Editing a nanobody against a Pseudomonas short-chain dehydrogenase

The target is a short-chain dehydrogenase from Pseudomonas, possibly a single domain of it: MSSHISMTHNEHSIPVLLVSSEAPLDVLHSSAASRFLAVTQMMESLASLDISSAKGADVQQLAHAAAMLLRDGCDVMDVLGRQIRLRV

The starting nanobody, numbered sequentially rather than by an antibody scheme, is: QVQLVESGGGLVQAGGSLRLSCAASGFTFPIIVMAWFRRAPGKEREFVAAIVDLFDITFYTDSVKGRFTISRDHAKNTVSLQMNSLRPEDTAVYYCATHGSAYSPPYWGQGTRVTVSA

Structure prediction before any mutation:
């Protein structure tokens, strides 16, 4: 079992970004949860303010930032799920 | 007590510059988005600019893009609006705004007046 698992967003399939598979389960959980919370707060904050006149390129940058955080959170959640099954 | 306090308004000639500031205090939750809105005489309040903390992503209404710059100073817990190349149509009361906690309505400052003379 590798002690580190590659994340999805490594450029050219080079494993620069890794998740420690040996991290405590609660640390894996909190690391994923914090990324989801950040995106949740960002989206809810923007929804509460009327920025409807803002235009396209700014929205795409926001979408890209959210996608990066969500993918990282999902990758960490996948590691957490594997480790829960292995540590039974 | 939650407060947003704007400053930096005044009278300026067309083509001139002003820098507005907004200080946030009393918030018990992380502030993610801060924004500037404005209300011209006889008009509804309209969006001007916003900044999202996590990546300093900025949004602008088309009429100010390239002339106004929003920025945040985390050490001072302030947001600023640098307004360059001002035009008479920029004359308005400028309001600082931020989101509330999840599902709360936004918080607003009292506003600072900007007058741009021809």
């Amino acid at each position: 079992m590798s002690s580190h698992i590659s994340m999805t967003h490594n450029e050219h399939s080079i494993p620069v970004l890794l998740v420690s598979s040996e991290a405590p389960l609660d640390v894996l959980h909190s690391s994923a949860a914090s990324r989801f919370l950040a995106v949740t707060q960002m989206m809810e904050s923007l929804a509460s303010l009327d920025i409807s006149s803002a235009k396209g390129a700014d929205v795409q940058q926001l979408a890209h930032a959210a996608a990066m955080l969500l993918r990282d959170g999902c990758d960490v959640m996948d590691v957490l799920g594997r480790q829960i099954r292995l540590r039974v | 007590q939650v407060q947003l306090v704007e400053s930096g308004g005044g009278l300026v000639q067309a083509g001139g510059s002003l820098r507005l500031s907004c200080a946030a205090s009393g918030f018990t939750f992380p502030i993610i988005v801060m924004a500037w809105f404005r209300r011209a005489p006889g008009k509804e309040r309209e969006f001007v600019a916003a900044i999202v903390d996590l990546f300093d992503i900025t949004f602008y209404t088309d009429s100010v893009k390239g002339r106004f710059t929003i920025s945040r100073d985390h050490a001072k817990n302030t947001v600023s609006l640098q307004m360059n190349s001002l035009r008479p149509e920029d004359t308005a009361v400028y309001y600082c705004a931020t989101h509330g906690s999840a599902y709360s309505p936004p918080y607003w400052g009292q506003g600072t007046r900007v007058t741009v003379s021809a």

Every structure and outcome here is computed rather than measured, with each effect judged by comparing predicted interfaces.

1. The starting design is the first reference, and its I31, in CDR1, has no consistent contact with the target. Is the I31S version a better binder? No, it is predicted to be a poorer one, and the reference stays. The serine variant cannot be placed on the target with confidence. The contacts do not explain this loss.

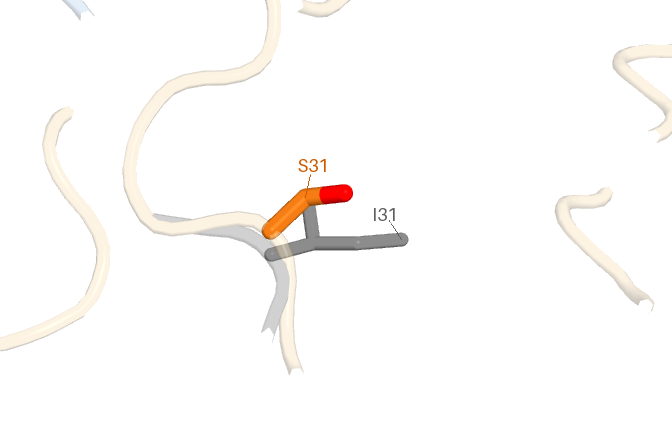
I31S is overlaid on the reference pose, old side chain gray and new orange, with no target residue (blue in the close-ups) near enough to draw. Each close-up shows one of several predicted models, with close polar atoms joined by dashes; a bond that most other predictions lack is treated as absent in the text.

2. In CDR2, F55 rests against A65 and L69 on a target helix. If the F55R variant were built, would it beat the reference? Probably not; it is expected to fall short. No reliable binding pose emerges. Arginine puts a charge where an aromatic ring meets nonpolar side chains, which is likely a poor match for this patch.

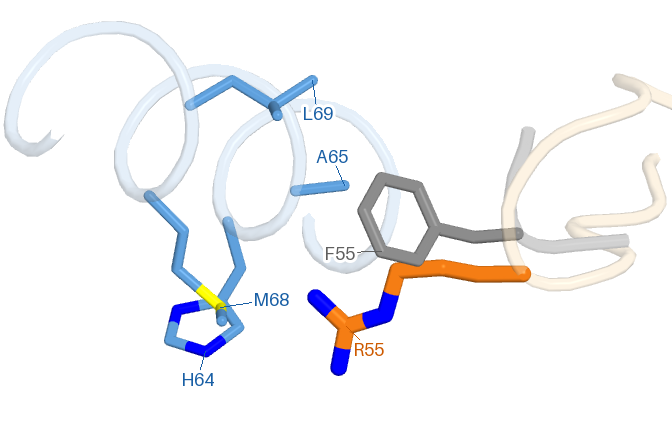
F55R is overlaid on the reference pose beside target H64, A65, M68 and L69.

3. V33, in CDR1, sits against the target's S45, L46 and L49. Is the interaction likely to be reinforced by V33I? No, it is predicted to be undermined, and the nanobody's placement becomes uncertain. Isoleucine keeps valine's branched, nonpolar character and adds just one carbon, so the contacts offer no clear reason why this design takes it badly.

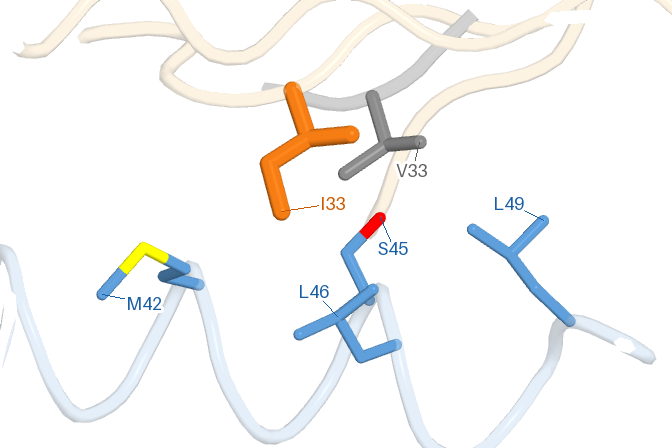
V33I is shown with target M42, S45, L46 and L49.

4. F59, in CDR2, lies among the target's A54, D58, V59 and L62, where a loop runs into a helix. Relative to the reference, would F59Y raise or lower binding? Lower it, according to the prediction. The variant has no dependable pose. Tyrosine keeps the bulky ring and extends it with a hydroxyl, which may be hard to accommodate in this largely nonpolar site.

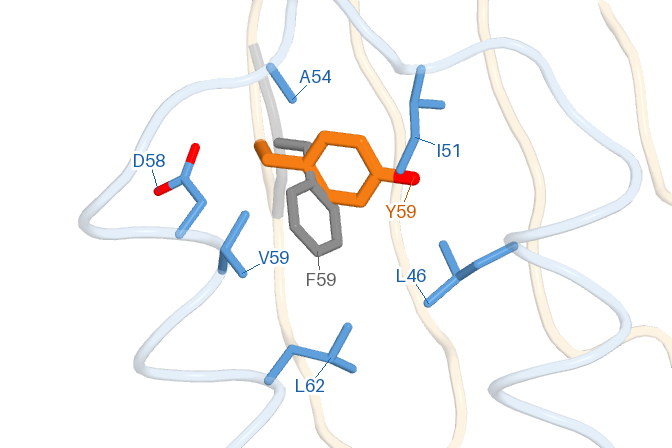
F59Y is overlaid on the reference pose among target L46, I51, A54, D58, V59 and L62.

5. F55W changes the CDR2 phenylalanine that meets target A65 and L69. Before it goes on an order sheet, does it hurt binding? Yes, predicted binding suffers, and the complex is no longer modelled with confidence. Tryptophan is still aromatic, so taken with round 2 this suggests that size and shape matter here as well as nonpolar character.

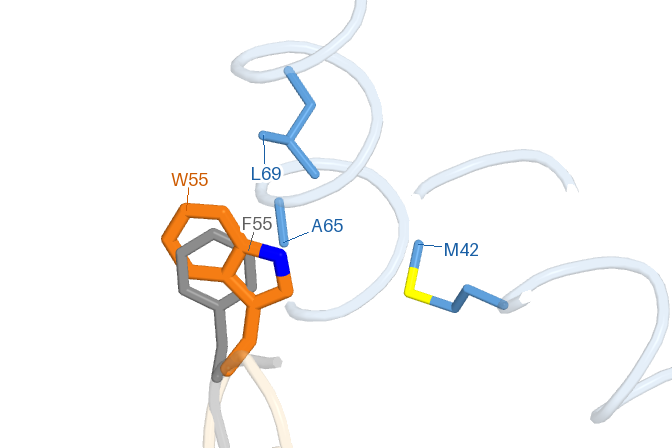
F55W is overlaid on the reference pose near target M42, A65 and L69.

6. This round combines L54T, T58R and F59N in CDR2. In the reference, L54 grazes target A38 and L69, T58 grazes target D58, and F59 presses against target A54, D58, V59 and L62. Do these edits make a better or a worse binder? A worse one, by prediction, so the starting design remains the reference. The variant finds no convincing pose. Trading leucine and phenylalanine for polar residues plausibly costs nonpolar packing, but the blame cannot be assigned to any single edit.

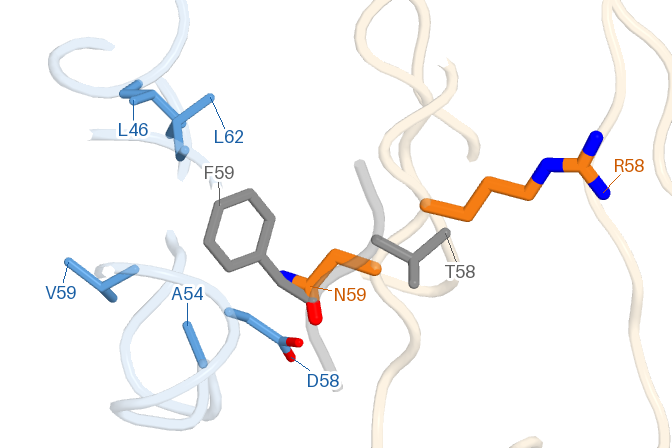
F59N and T58R are shown with target L46, A54, D58, V59 and L62.

7. F59L puts leucine in place of the ring that contacts target A54, D58, V59 and L62. Is this version a better binder than the reference? Yes, it is predicted to be far better, and it becomes the new reference. L59 keeps the contacts with target A54, D58 and V59, while binder V52 gains target L62 and gives up target L46. Binder L54 now settles against target L69, and binder Y60 forms a hydrogen bond with target K55, backbone to backbone. A likely reading is that the smaller side chain, still nonpolar, lets this stretch of the nanobody seat more closely.

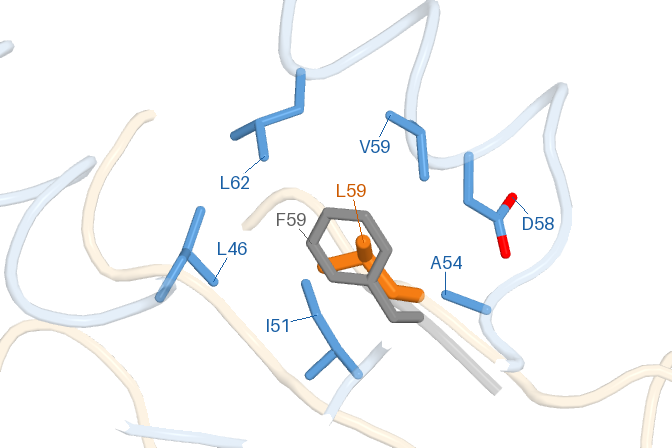
F59L is shown among target L46, I51, A54, D58, V59 and L62.

8. T58Y, L59R and G100Y come together. L59 is seated against target A54, D58 and V59, whereas T58 only brushes target D58, and G100, in CDR3, only brushes target S48. Would this variant beat the reference if built? Probably not; it is expected to fall far short, with no trustworthy pose. Arginine may fit badly in leucine's site despite the nearby negative charge of target D58, though either new tyrosine could also be responsible.

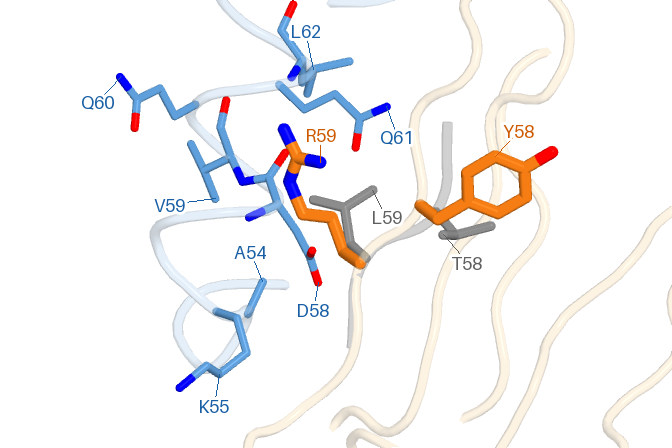
L59R and T58Y are overlaid on the reference pose with target A54, K55, D58, V59, Q60, Q61 and L62.

9. L59N alone replaces the leucine lying against target A54, D58 and V59. Is it likely to reinforce the interaction? No, the modelled interaction is severely undermined, and the nanobody has no clear placement. Asparagine is close to leucine in size but ends in a polar amide. Being smaller than phenylalanine is apparently not enough: the site seems to need a nonpolar surface too.

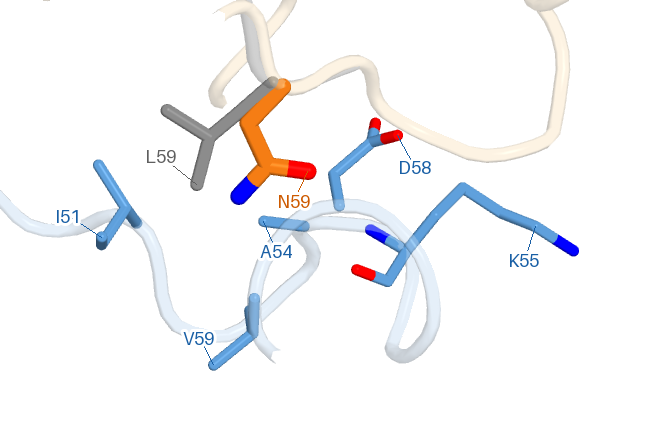
L59N is overlaid on the reference pose beside target I51, A54, K55, D58 and V59.

10. S104, in CDR3, makes only glancing contact with target S48. Would S104D be expected to raise or lower binding? Neither; predicted binding is about unchanged, and the reference keeps its serine. Aspartate meets target S48 just as lightly, so the added charge probably has little to gain or disturb.

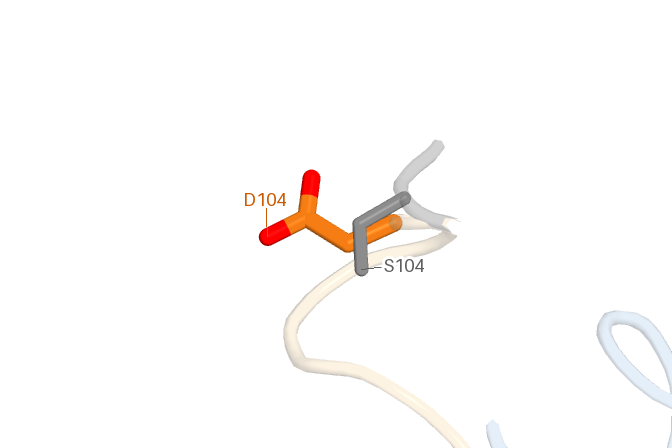
S104D is shown with no target residue near enough to draw.

11. V33N changes the CDR1 valine nestled against target S45, L46 and L49. Does it hurt binding? Yes, computed binding suffers greatly, and no credible pose remains. A polar amide facing the target's leucines would probably shed water without finding enough hydrogen bonds in return.

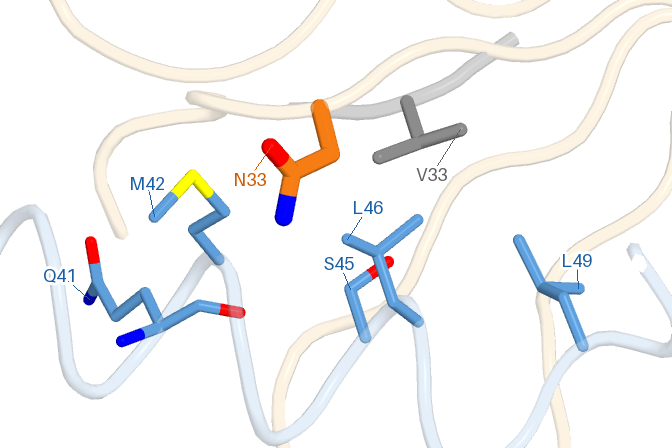
V33N is shown with target Q41, M42, S45, L46 and L49.

12. V33I returns, now on the reference carrying L59, where valine still meets target S45, L46 and L49. Does it make a better or a worse binder? Neither; it is predicted to stay comparable, and valine is retained. Isoleucine touches the same target residues. Since this edit is harmful in round 3, the better-seated L59 design may be more forgiving of a little extra bulk.

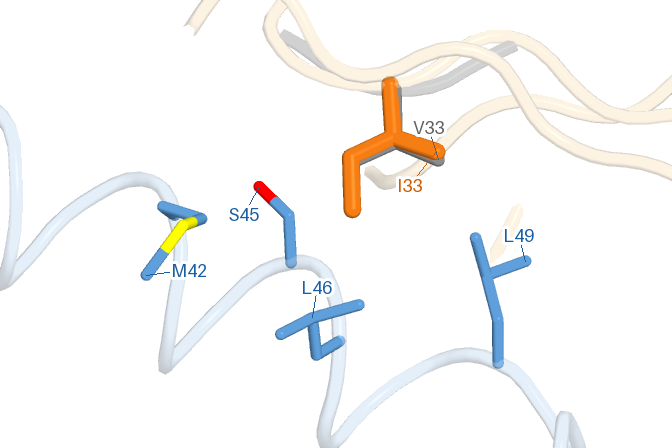
V33I is shown beside target M42, S45, L46 and L49.

13. H99, in CDR3, lies against target S45 and hydrogen-bonds to it. Is the H99A version a better binder than the reference? Yes, it is predicted to be better, and H99A joins F59L in the reference. A99 hydrogen-bonds to target S45 through its backbone and makes a nonpolar contact with target L49, while binder S104 gains a backbone hydrogen bond to target S48. Removing the histidine ring probably lets CDR3 approach the helix, so that the backbone can do the polar work.

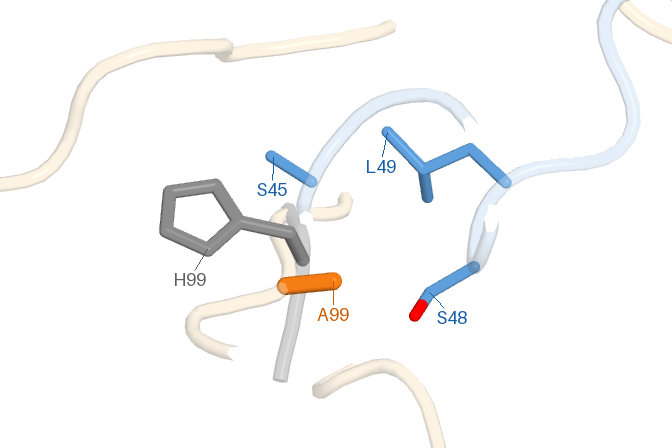
H99A is shown with target S45, S48 and L49.

14. I31 still has no lasting contact with the target. If I31S were built on the present reference, would it come out ahead? Probably not; the two are expected to be even, and isoleucine stays. Serine makes no regular contact either. The contrast with round 1 suggests that the cost of this edit depends on how well the rest of the interface holds.

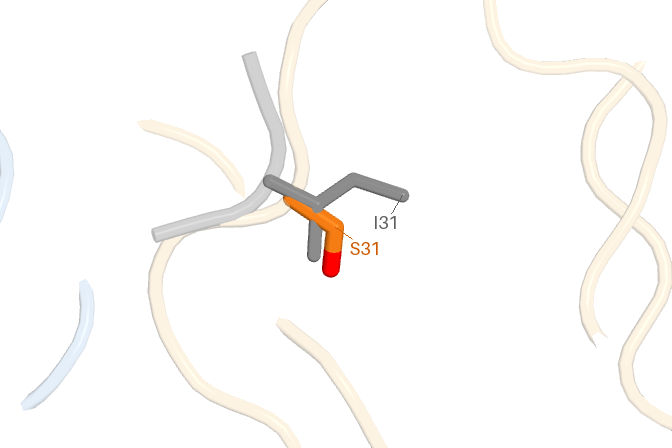
I31S is shown with no target residue close enough to appear.

15. L54V, I57M and L59Y all fall in CDR2. L54 contacts target M42 and L69, I57 contacts target Q61 and L62, and L59 contacts target A54, D58 and V59. Are these edits likely to reinforce the interaction? No, they are predicted to weaken it sharply, leaving the pose unresolved. The return of a large ring at position 59 is a plausible cause, in line with rounds 4 and 7, but the other edits may contribute.

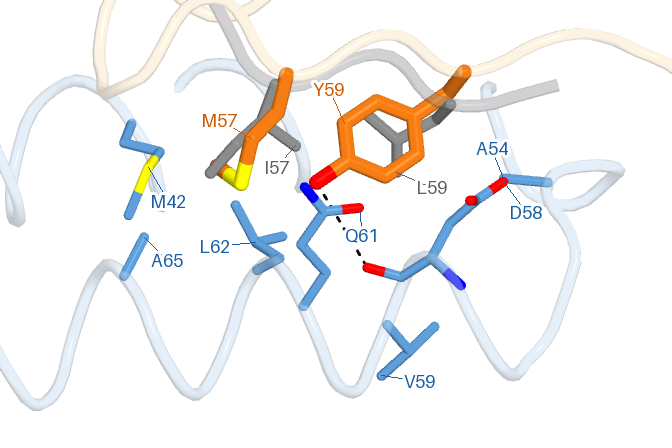
L59Y and I57M are shown with target M42, A54, D58, V59, Q61, L62 and A65.

16. V33Y puts tyrosine where valine meets target S45, L46 and L49. Relative to the reference, would it raise or lower binding? Lower it, and by a wide predicted margin. The variant cannot be positioned reliably. A site that at best tolerates isoleucine probably lacks room for an aromatic ring and its hydroxyl.

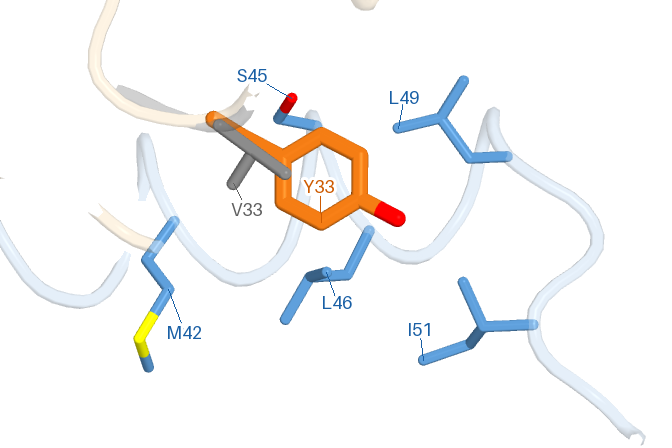
V33Y is overlaid on the reference pose among target M42, S45, L46, L49 and I51.

17. I57G removes the CDR2 side chain that leans on target Q61 and L62. Before anyone orders it, does it hurt binding? No, it is essentially neutral in the prediction, and the reference keeps I57. Glycine makes no persistent contact, but binder L59 now reaches target L62. That may compensate for the loss, which would explain how a residue can touch the target and still be dispensable.

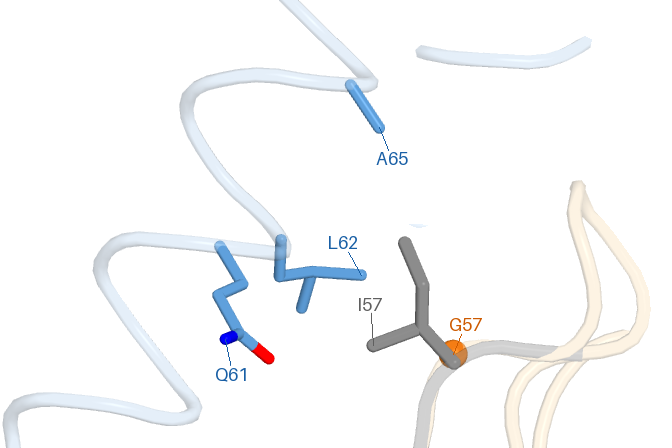
I57G is shown with target Q61, L62 and A65.

18. I32N in CDR1 comes with S101P and A102G in CDR3. I32 rests on target Q41 and M42, S101 makes a backbone hydrogen bond to target S48, and A102 skims target E44 and S48. Do these edits make a better or a worse binder? A better one, as modelled, and all three enter the reference. N32 keeps the contact with target M42, P101 meets target Q41 in place of the bond to S48, and G102 makes a backbone hydrogen bond to target E44. Binder G100 gains a backbone hydrogen bond to target S45, and binder L54 exchanges target L69 for A66. Proline restricts a backbone and glycine frees it, so together they may shape CDR3 to follow the helix, although no edit can be credited alone.

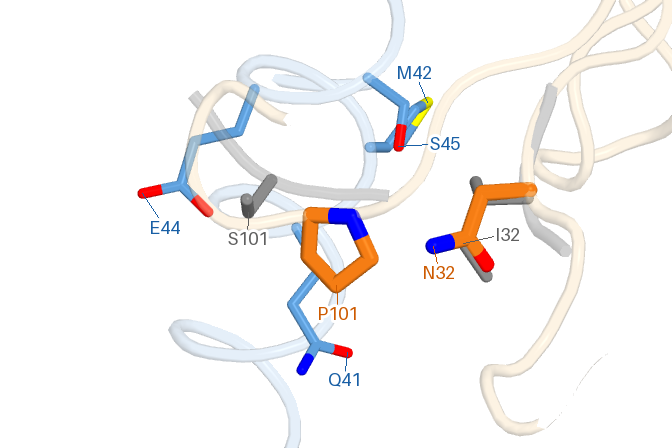
I32N and S101P are shown with target Q41, M42, E44 and S45.

The best design overall comes from round 18 and carries I32N, F59L, H99A, S101P and A102G. It is predicted to bind far better than the start, and its interface is modelled with moderate confidence.

Its sequence is: QVQLVESGGGLVQAGGSLRLSCAASGFTFPINVMAWFRRAPGKEREFVAAIVDLFDITLYTDSVKGRFTISRDHAKNTVSLQMNSLRPEDTAVYYCATAGPGYSPPYWGQGTRVTVSA

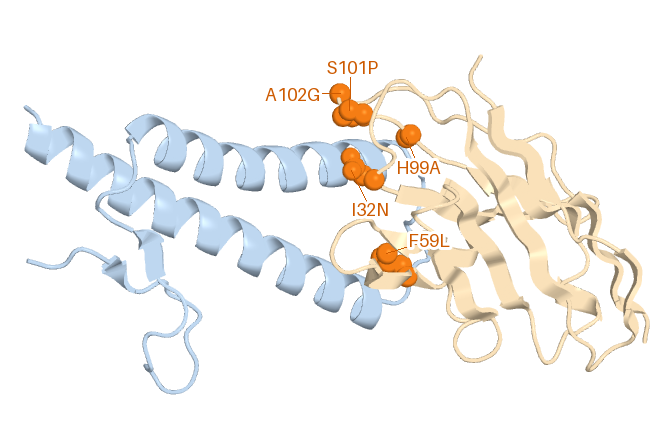
The whole final complex is shown with the target pale blue, the binder pale orange and the side chains that differ from the start as orange spheres.

Against this target, the predictions favor compact nonpolar side chains at the heart of the interface. Leucine is the best residue tried at binder position 59, facing target A54, D58 and V59. Valine suits position 33, facing target S45, L46 and L49, with isoleucine tolerated once L59 is present. At position 55, beside target A65, phenylalanine is preferred to arginine or tryptophan.

Binder V52 and L54 extend the nonpolar surface over the target's helices, and framework residues F37 and F47 cover the target loop from L49 to A54. Binder Y60 and T61 add hydrogen bonds, while D62 and K65 form salt bridges with target K55 and D58, respectively. None of these is edited alone, so their value is inferred from contacts.

In CDR3, the predictions favor a small residue at 99 and a loop whose backbone can hydrogen-bond to target E44, S45 and S48, as in the design carrying P101 and G102 alongside N32. Binder positions 31, 57 and 104 each accept a substitution in designs with L59. The edits to avoid are those that put polar or aromatic side chains at 33 or 59, or charge or extra bulk at 55.